The target is an ankyrin repeat protein from Ancylostoma.

Target sequence: MVDQQDNNQETPMHLVCHNGYMEAVSLLHEFGARLDILDEEERVSLHRAASEGQTAVVRQLVKWDKRLMVHKDEHGNTPLHLAAEYGKGLCYE

Starting nanobody, numbered sequentially along the chain: EVQLVESGGGLVQAGGSLRLSCVASGITVSTAIIAWYRQPPGNERDWVATINGEQIKYADSVKGRFTVSRDNAKNTLYLQMNSLEPEDTATYYCWDLVRDIWGQGTLVTVSS

Backbone model:
Amino acid sequence: MVDQQDNNQETPMHLVCHNGYMEAVSLLHEFGARLDILDEEERVSLHRAASEGQTAVVRQLVKWDKRLMVHKDEHGNTPLHLAAEYGKGLCYE
Amino acid sequence: EVQLVESGGGLVQAGGSLRLSCVASGITVSTAIIAWYRQPPGNERDWVATINGEQIKYADSVKGRFTVSRDNAKNTLYLQMNSLEPEDTATYYCWDLVRDIWGQGTLVTVSS
């Protein structure tokens, strides 16, 4: 399953977004990978990309579904909060 | 430890067929998302095909000639290559795209 979760409730999309694997992100999306599945910290894949400063991935995810930018994790942080907190300079709308 | 090992490459005449194998250890091929790539001599890697569960997608250049299958009991992925052309000459790799693990590759040479 393209969205099969591991022991931390992470999907393949969470993992490749965290690591910035743009080619894998695109391939998974072509296979219908959802962008809204929550891992054990209530994070979507965009949180994972933003927290690691994966700028190219962040831009692509926002282009596919901008509403993910307002999703709050278990601590109330949006992807934008995580990008700013880690000093990655991810400025987007 | 996750490893992917390709085999089955060799010299074949145009119009011929080869079957490549990708043997996995440390992961289960039936639940992994694995792609075949190839790198022609002196050129960039090209995507060939990706298998994800029962879904398989192919590059336009190989559709109808190449088929991906797997044998779960042997934890092995196959690439059946038919109607080979000299342009198919390349080193063929399998890649676990989630874990970013590549095999060492197997050389396929297609002669006229």
């Amino acid at each position: 399953m393209v969205d099969q979760q591991d022991n931390n409730q992470e999907t393949p999309m969470h993992l490749v977004c965290h690591n910035g694997y743009m080619e894998a992100v695109s391939l998974l999306h072509e296979f219908g990978a959802r962008l809204d599945i929550l891992d054990e910290e209530e994070r979507v894949s965009l949180h994972r990309a933003a927290s690691e400063g994966q700028t190219a991935v962040v831009r692509q995810l926002v282009k596919w579904d901008k509403r993910l930018m307002v999703h709050k994790d278990e601590h109330g942080n949006t992807p934008l909060h995580l990008a700013a907190e880690y000093g990655k300079g991810l400025c987007y709308e | 430890e996750v490893q992917l090992v390709e085999s089955g490459g060799g010299l074949v005449q145009a119009g011929g067929s080869l079957r490549l194998s990708c043997v996995a250890s440390g992961i289960t091929v039936s639940t992994a998302i694995i792609a075949w790539y190839r790198q022609p001599p002196g050129n960039e890697r090209d995507w060939v095909a990706t298998i994800n569960g029962e879904q398989i997608k192919y590059a336009d250049s190989v559709k109808g000639r190449f088929t991906v299958s797997r044998d779960n009991a042997k934890n092995t992925l196959y690439l059946q290559m038919n109607s080979l052309e000299p342009e198919d000459t390349a080193t063929y790799y399998c890649w676990d795209l989630v874990r970013d693990i590549w095999g060492q590759g197997t050389l396929v040479t297609v002669s006229s």

Every structure and outcome here is a computed view of the interface, and none has been measured in a lab.

Swapping in Asn52→Asp + Val98→Tyr + Asp100→Leu is predicted to leave the nanobody a weaker binder. In the starting design, Asn52 in CDR2 rests against the target's Phe31, while in CDR3 Val98 meets the target's Pro12 and Leu15 and Asp100 meets its Tyr21. The candidate has no reliable placement on the target, so the effects of the new charge, the larger ring and the lost carboxylate cannot be separated.

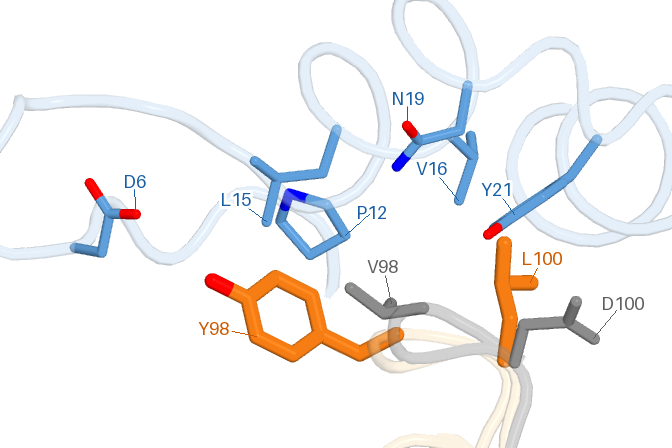
Val98→Tyr and Asp100→Leu are overlaid on the earlier pose, with old side chains gray, new ones orange, and target residues, including Pro12, Leu15 and Tyr21, blue. Here and below, any dashes link polar atoms that lie close in one sampled model; the description keeps to bonds found in a majority of the models.

The modelled interaction of the Asn52→Phe candidate loses strength against the starting design. The small amide lies beside the target's Phe31, where a second aromatic ring could in principle stack, but no convincing complex emerges. A rigid phenyl ring may be too bulky for this spot.

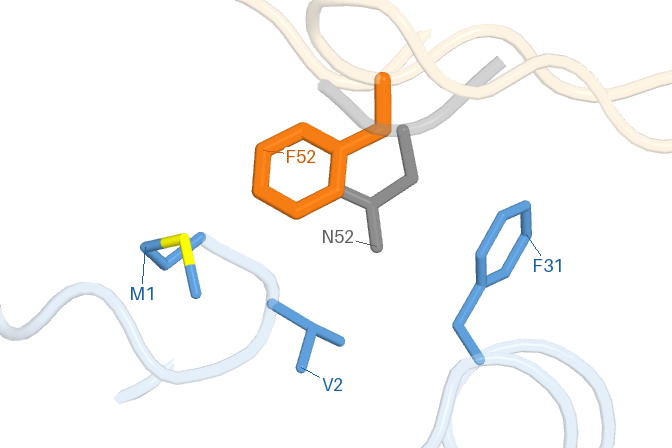
Asn52→Phe is shown with the target's Met1, Val2 and Phe31.

The predicted consequence of Ile33→Trp + Thr50→Gln + Lys57→Met is weakened binding. Ile33 in CDR1 originally touches the target's Pro12. In CDR2, Thr50 and Lys57 both touch the target's Phe31, and the lysine also reaches its Glu30. Two replacements add bulk and the third removes a charge, but the binding geometry is too uncertain to show which matters.

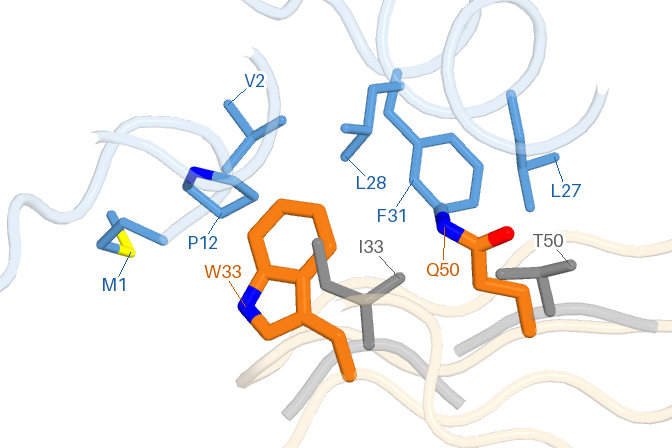
Ile33→Trp and Thr50→Gln appear near the target's Pro12, Leu27, Leu28 and Phe31.

Modelled next is Ile33→Leu + Lys57→Asn, which appears to impair binding. Leucine shifts the branch point of the side chain facing the target's Pro12, and asparagine shortens the one lying along its Glu30 and Phe31. Either could loosen the fit, although the new contacts cannot be assigned. The starting design remains the best so far.

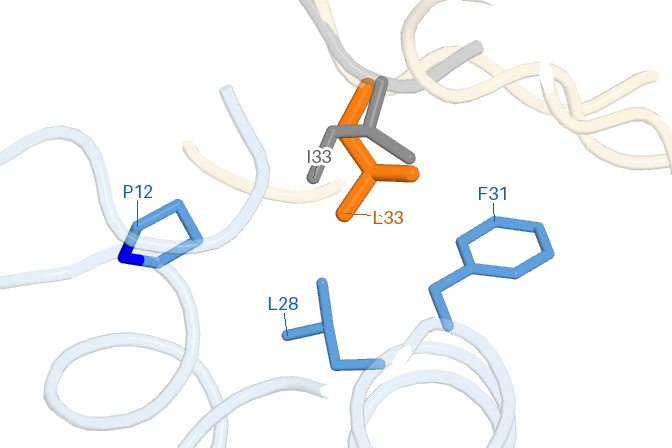
Ile33→Leu is drawn beside the target's Pro12, Leu28 and Phe31.

Swapping in Asn52→Val is expected to make the nanobody a far stronger binder. Valine keeps the contact with the target's Phe31 and adds one with its Val2, while the binder's Ile33 now also reaches the target's Leu28. A compact hydrophobic side chain probably suits these nonpolar neighbours better than an amide that must give up water, and fits more easily than phenylalanine. This candidate becomes the best design so far, and Val52 is carried forward.

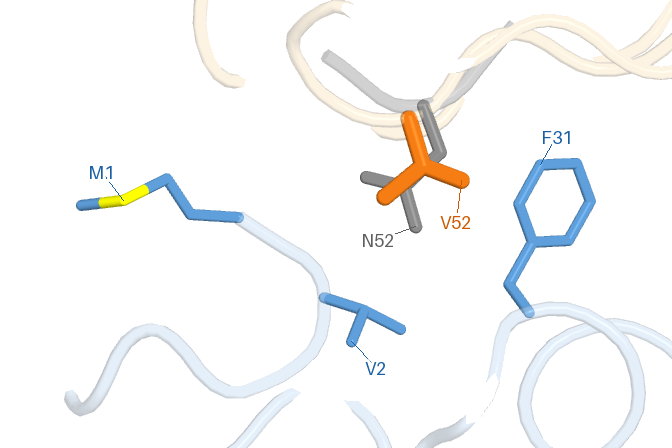
Asn52→Val is shown among the target's Met1, Val2 and Phe31.

The computed interaction of the Thr50→Val + Asp100→Glu candidate loses a great deal of strength against the best design so far. Val50 retains threonine's contact with the target's Phe31 and adds its Leu27, while Glu100 stays against the target's Tyr21 as aspartate does. One replacement trades a hydroxyl for a methyl, and the other lengthens an acid by one carbon. The contacts do not explain the loss.

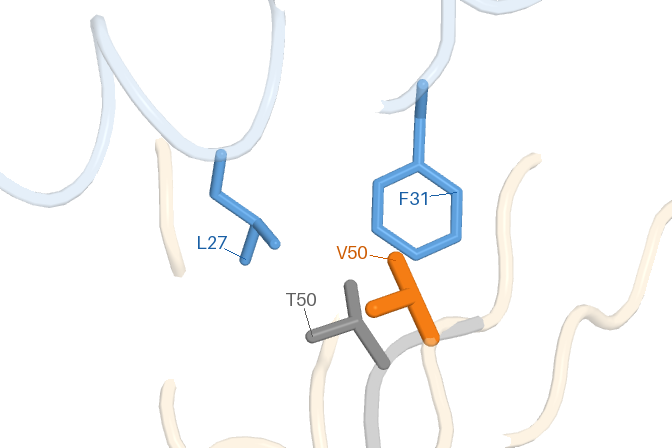
Thr50→Val appears with the target's Leu27 and Phe31.

The expected consequence of Leu97→Arg + Arg99→Gln + Asp100→Met, all in CDR3, is greatly weakened binding. Beforehand, Leu97 sits on a helical patch formed by the target's Ala24, Leu27 and Leu28. The binder's Asp100 leans on the target's Tyr21, which the binder's Arg99 only grazes. The candidate finds no dependable binding position. Placing a charge on the hydrophobic patch is a plausible cause, though the other replacements may contribute.

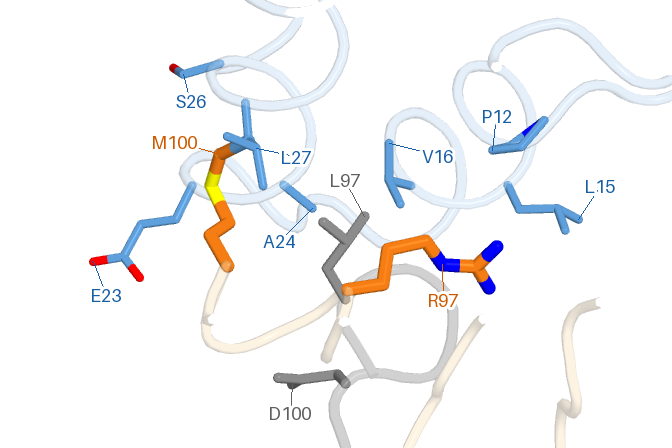
Leu97→Arg and Asp100→Met are drawn with target residues including Val16, Glu23, Ala24 and Leu27.

When Thr50→Ser + Leu97→Ala + Val98→Ile is modelled, it appears to impair binding. Ser50 still touches the target's Phe31, and Ile98 still covers its Pro12 and Leu15. Ala97, however, gives up leucine's close fit against the target's Ala24, Leu27 and Leu28, and merely brushes its Val16, Tyr21 and Ala24. The binder's framework Trp47 also loses the target's Leu27. Thinner hydrophobic coverage of this helix is the likeliest explanation, although no replacement is tested alone.

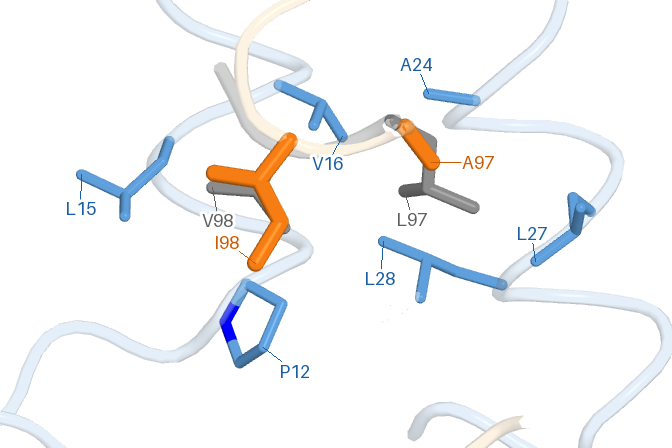
Val98→Ile and Leu97→Ala are shown near the target's Pro12, Leu15, Ala24, Leu27 and Leu28.

Swapping in Trp95→Tyr + Leu97→Ile + Asp100→Met is predicted to leave a far weaker binder. In the best design so far, Trp95 in CDR3 lies over the target's Glu23 and Ala24, Leu97 covers the adjacent hydrophobic patch, and Asp100 meets the target's Tyr21. A smaller ring, altered branching and a lost charge could each disturb the loop, and there is no trustworthy pose to distinguish them.

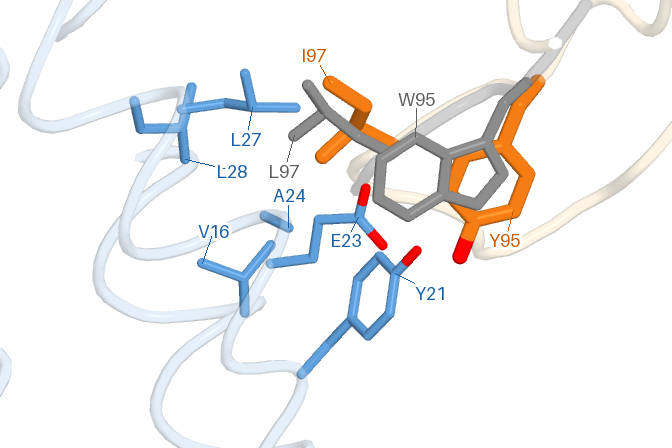
Leu97→Ile and Trp95→Tyr appear beside the target's Glu23, Ala24, Leu27 and Leu28.

The predicted interaction of the Thr50→Gln + Leu97→Phe + Arg99→His candidate is far weaker than that of the best design so far. These replacements enlarge the side chains facing the target's Phe31 and its Ala24, Leu27 and Leu28, and alter one at the edge of its Tyr21. How the candidate would dock is unresolved. Gln50 now features in two unsuccessful combinations, which makes it suspect without isolating it.

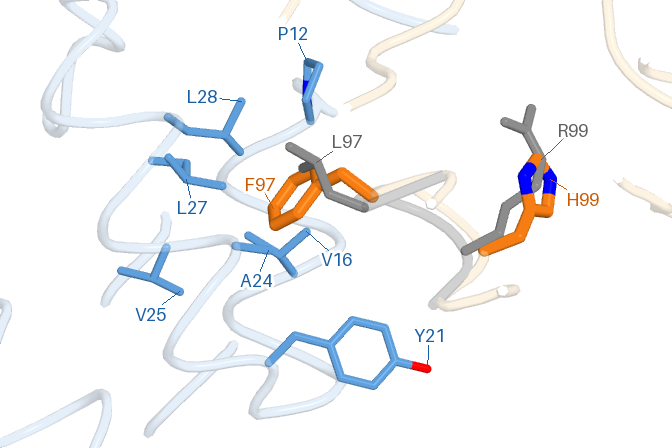
Leu97→Phe and Arg99→His are overlaid on the earlier pose near the target's Tyr21, Ala24, Leu27 and Leu28.

Modelled here is Gln55→Tyr + Lys57→Asn, and it appears to impair binding severely. Both original CDR2 residues flank the target's Phe31, and in the best design so far Lys57 also hydrogen bonds to the backbone of the target's Glu30. Asparagine may lack the reach to cover this area, or tyrosine may crowd it, but the candidate cannot be placed well enough to tell.

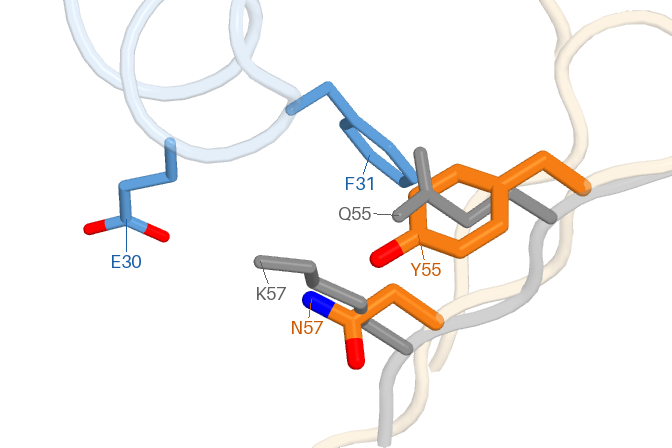
Lys57→Asn and Gln55→Tyr are drawn with the target's Glu30 and Phe31.

The computed consequence of Val52→Ile + Gln55→Ile is much weaker binding. Val52 contacts the target's Val2 and Phe31, and the binder's Gln55 shares that ring, whereas the two isoleucines yield no credible arrangement. The first replacement adds only one carbon, while the second exchanges a flexible polar side chain for a branched hydrophobic one. That is the larger chemical change, though this pair alone cannot assign the loss to it.

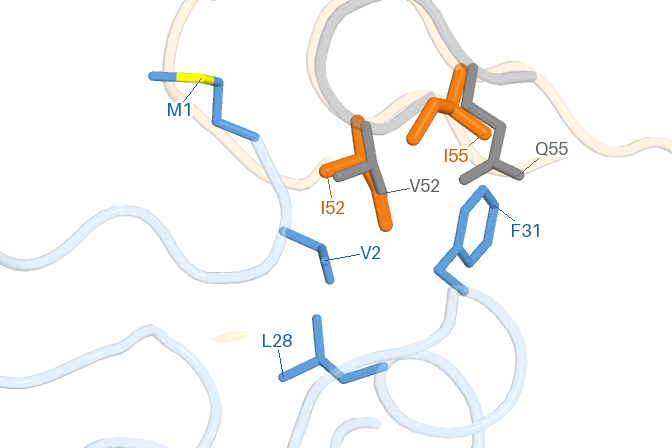
Val52→Ile and Gln55→Ile are overlaid on the earlier pose beside the target's Met1, Val2, Leu28 and Phe31.

Swapping in Leu97→Tyr alone is expected to leave the nanobody a far weaker binder. Leucine's fit on the target's Ala24, Leu27 and Leu28 gives way to an ill-defined complex. Those side chains offer no hydrogen bond partner, so the cost of burying tyrosine's hydroxyl is a reasonable explanation.

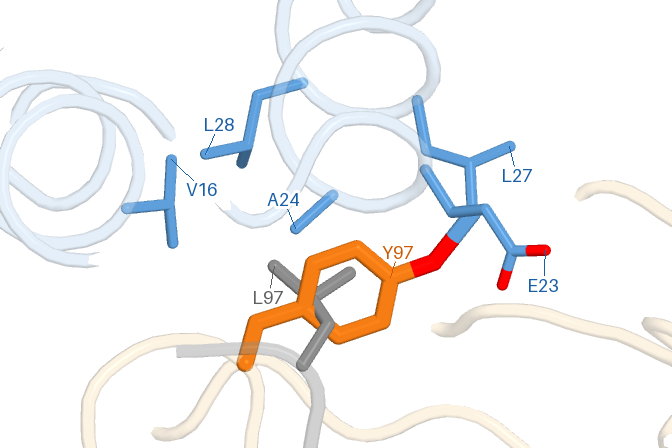
Leu97→Tyr is shown with the target's Val16, Glu23, Ala24, Leu27 and Leu28.

The modelled interaction of the Lys57→Asp + Val98→Ser candidate loses much of its strength, and the design carrying only Asn52→Val stays ahead. Aspartate cannot donate lysine's hydrogen bond to the backbone of the target's Glu30, and it may repel that acidic side chain. Serine removes the nonpolar surface that valine presents to the target's Pro12 and Leu15. Both explanations are inferences, since the candidate has no settled pose.

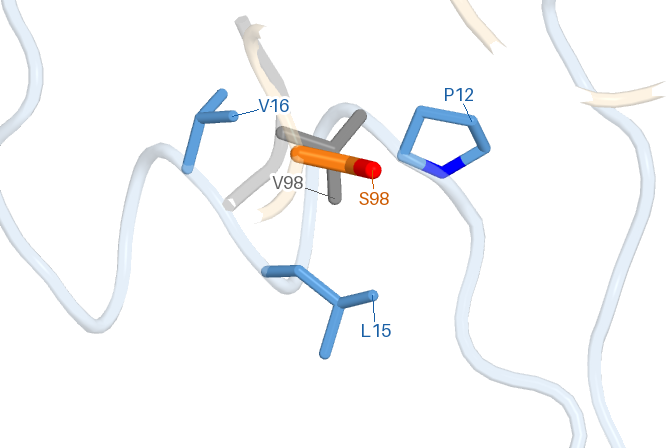
Val98→Ser is overlaid on the earlier pose near the target's Pro12, Leu15 and Val16.

The predicted consequence of Ile33→Tyr + Gln55→Glu + Leu97→Phe is strengthened binding. Tyr33 keeps the target's Pro12, gives up its Leu28 and gains a hydrogen bond to the backbone of its Met1. Glu55 stays against the target's Phe31, and Phe97 takes over leucine's contacts with its Ala24, Leu27 and Leu28. Meanwhile, the binder's Lys57 loses its backbone hydrogen bond, and Trp95 no longer touches the target's Ala24.

No single replacement can take the credit. Still, a ring evidently can fit at binder position 97, which points to the hydroxyl as tyrosine's problem there and suggests that the earlier Phe97 candidate suffers from its accompanying residues. All three replacements are carried forward.

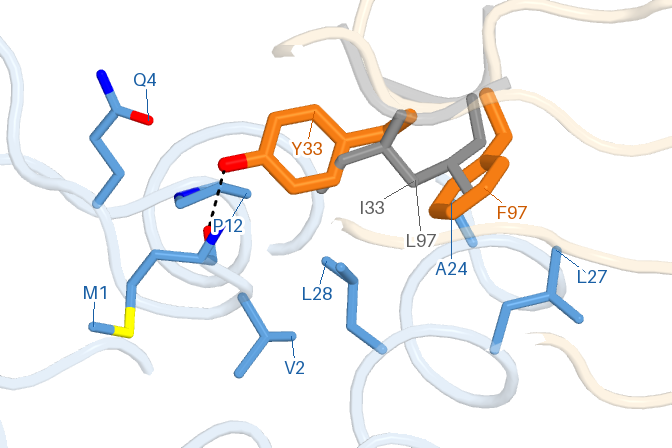
Leu97→Phe and Ile33→Tyr appear with target residues including Met1, Pro12, Ala24, Leu27 and Leu28.

Modelled on this new background, Val52→Ile + Asp100→Asn appears to enhance binding. Ile52 keeps the target's Val2 and Phe31 and extends to its Met1, while Asn100 holds the contact with the target's Tyr21 without a negative charge. The gain may come from either replacement or both, and both are kept. The earlier loss with Ile52 therefore probably reflects its partner Ile55 or the different background.

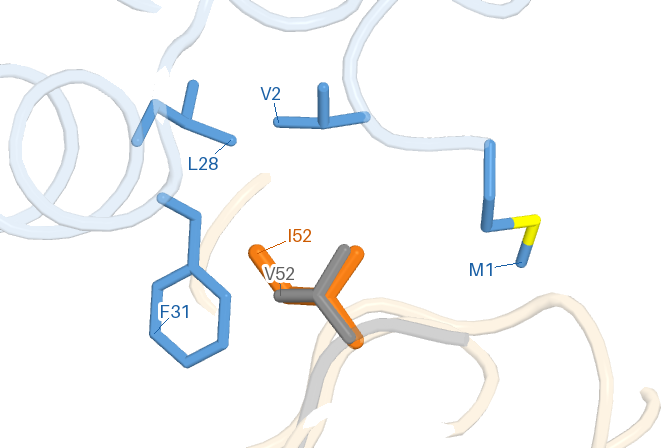
Val52→Ile is drawn among the target's Met1, Val2, Leu28 and Phe31.

The best design overall carries Ile33→Tyr + Asn52→Ile + Gln55→Glu + Leu97→Phe + Asp100→Asn. Its interface is modelled with confidence, and it is predicted to bind far better than the starting nanobody.

Final sequence: EVQLVESGGGLVQAGGSLRLSCVASGITVSTAYIAWYRQPPGNERDWVATIIGEEIKYADSVKGRFTVSRDNAKNTLYLQMNSLEPEDTATYYCWDFVRNIWGQGTLVTVSS

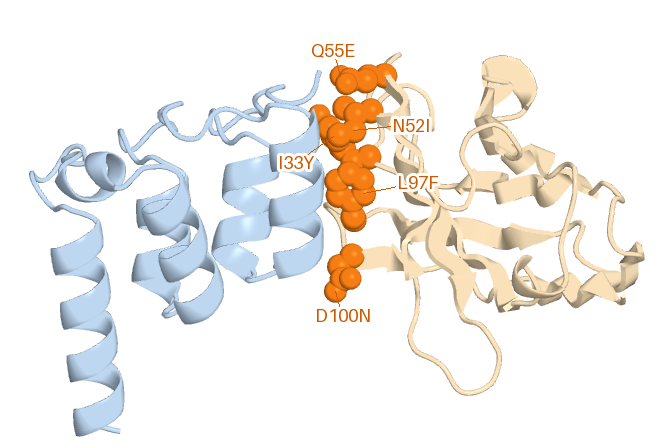
The whole final complex shows the target in pale blue and the binder in pale orange, with side chains that differ from the start as orange spheres.

The predictions favor a binder that covers this target's nonpolar surface with closely fitting side chains. The clearest case is binder position 52, where valine or isoleucine bridges the target's Val2 and Phe31, while asparagine and phenylalanine do less well. Position 97 suits leucine or phenylalanine against the target's Ala24, Leu27 and Leu28. Tyrosine is disfavored there on its own, and arginine, alanine and isoleucine appear only in losing combinations.

Around these positions, the favored design uses Tyr33 to touch the target's Pro12 and hydrogen bond to its Met1 backbone, hydrophobic Val98 to cover its Leu15 and Val16, and neutral Asn100 to meet its Tyr21. The binder's Thr50, Glu55 and Lys57 surround the target's Phe31 with side chains that offer carbon surface but keep polar groups. Framework Tyr37 hydrogen bonds to the target's Glu23, which the binder's Trp95 also touches, and framework Trp47 rests on the target's Leu27, although neither framework residue is varied.

The predictions argue against shrinking the hydrophobic CDR3 residues or making them polar. They also discourage adding hydrophobicity indiscriminately: every combination that puts a nonpolar side chain at binder position 50, 55, 57 or 100 fares worse.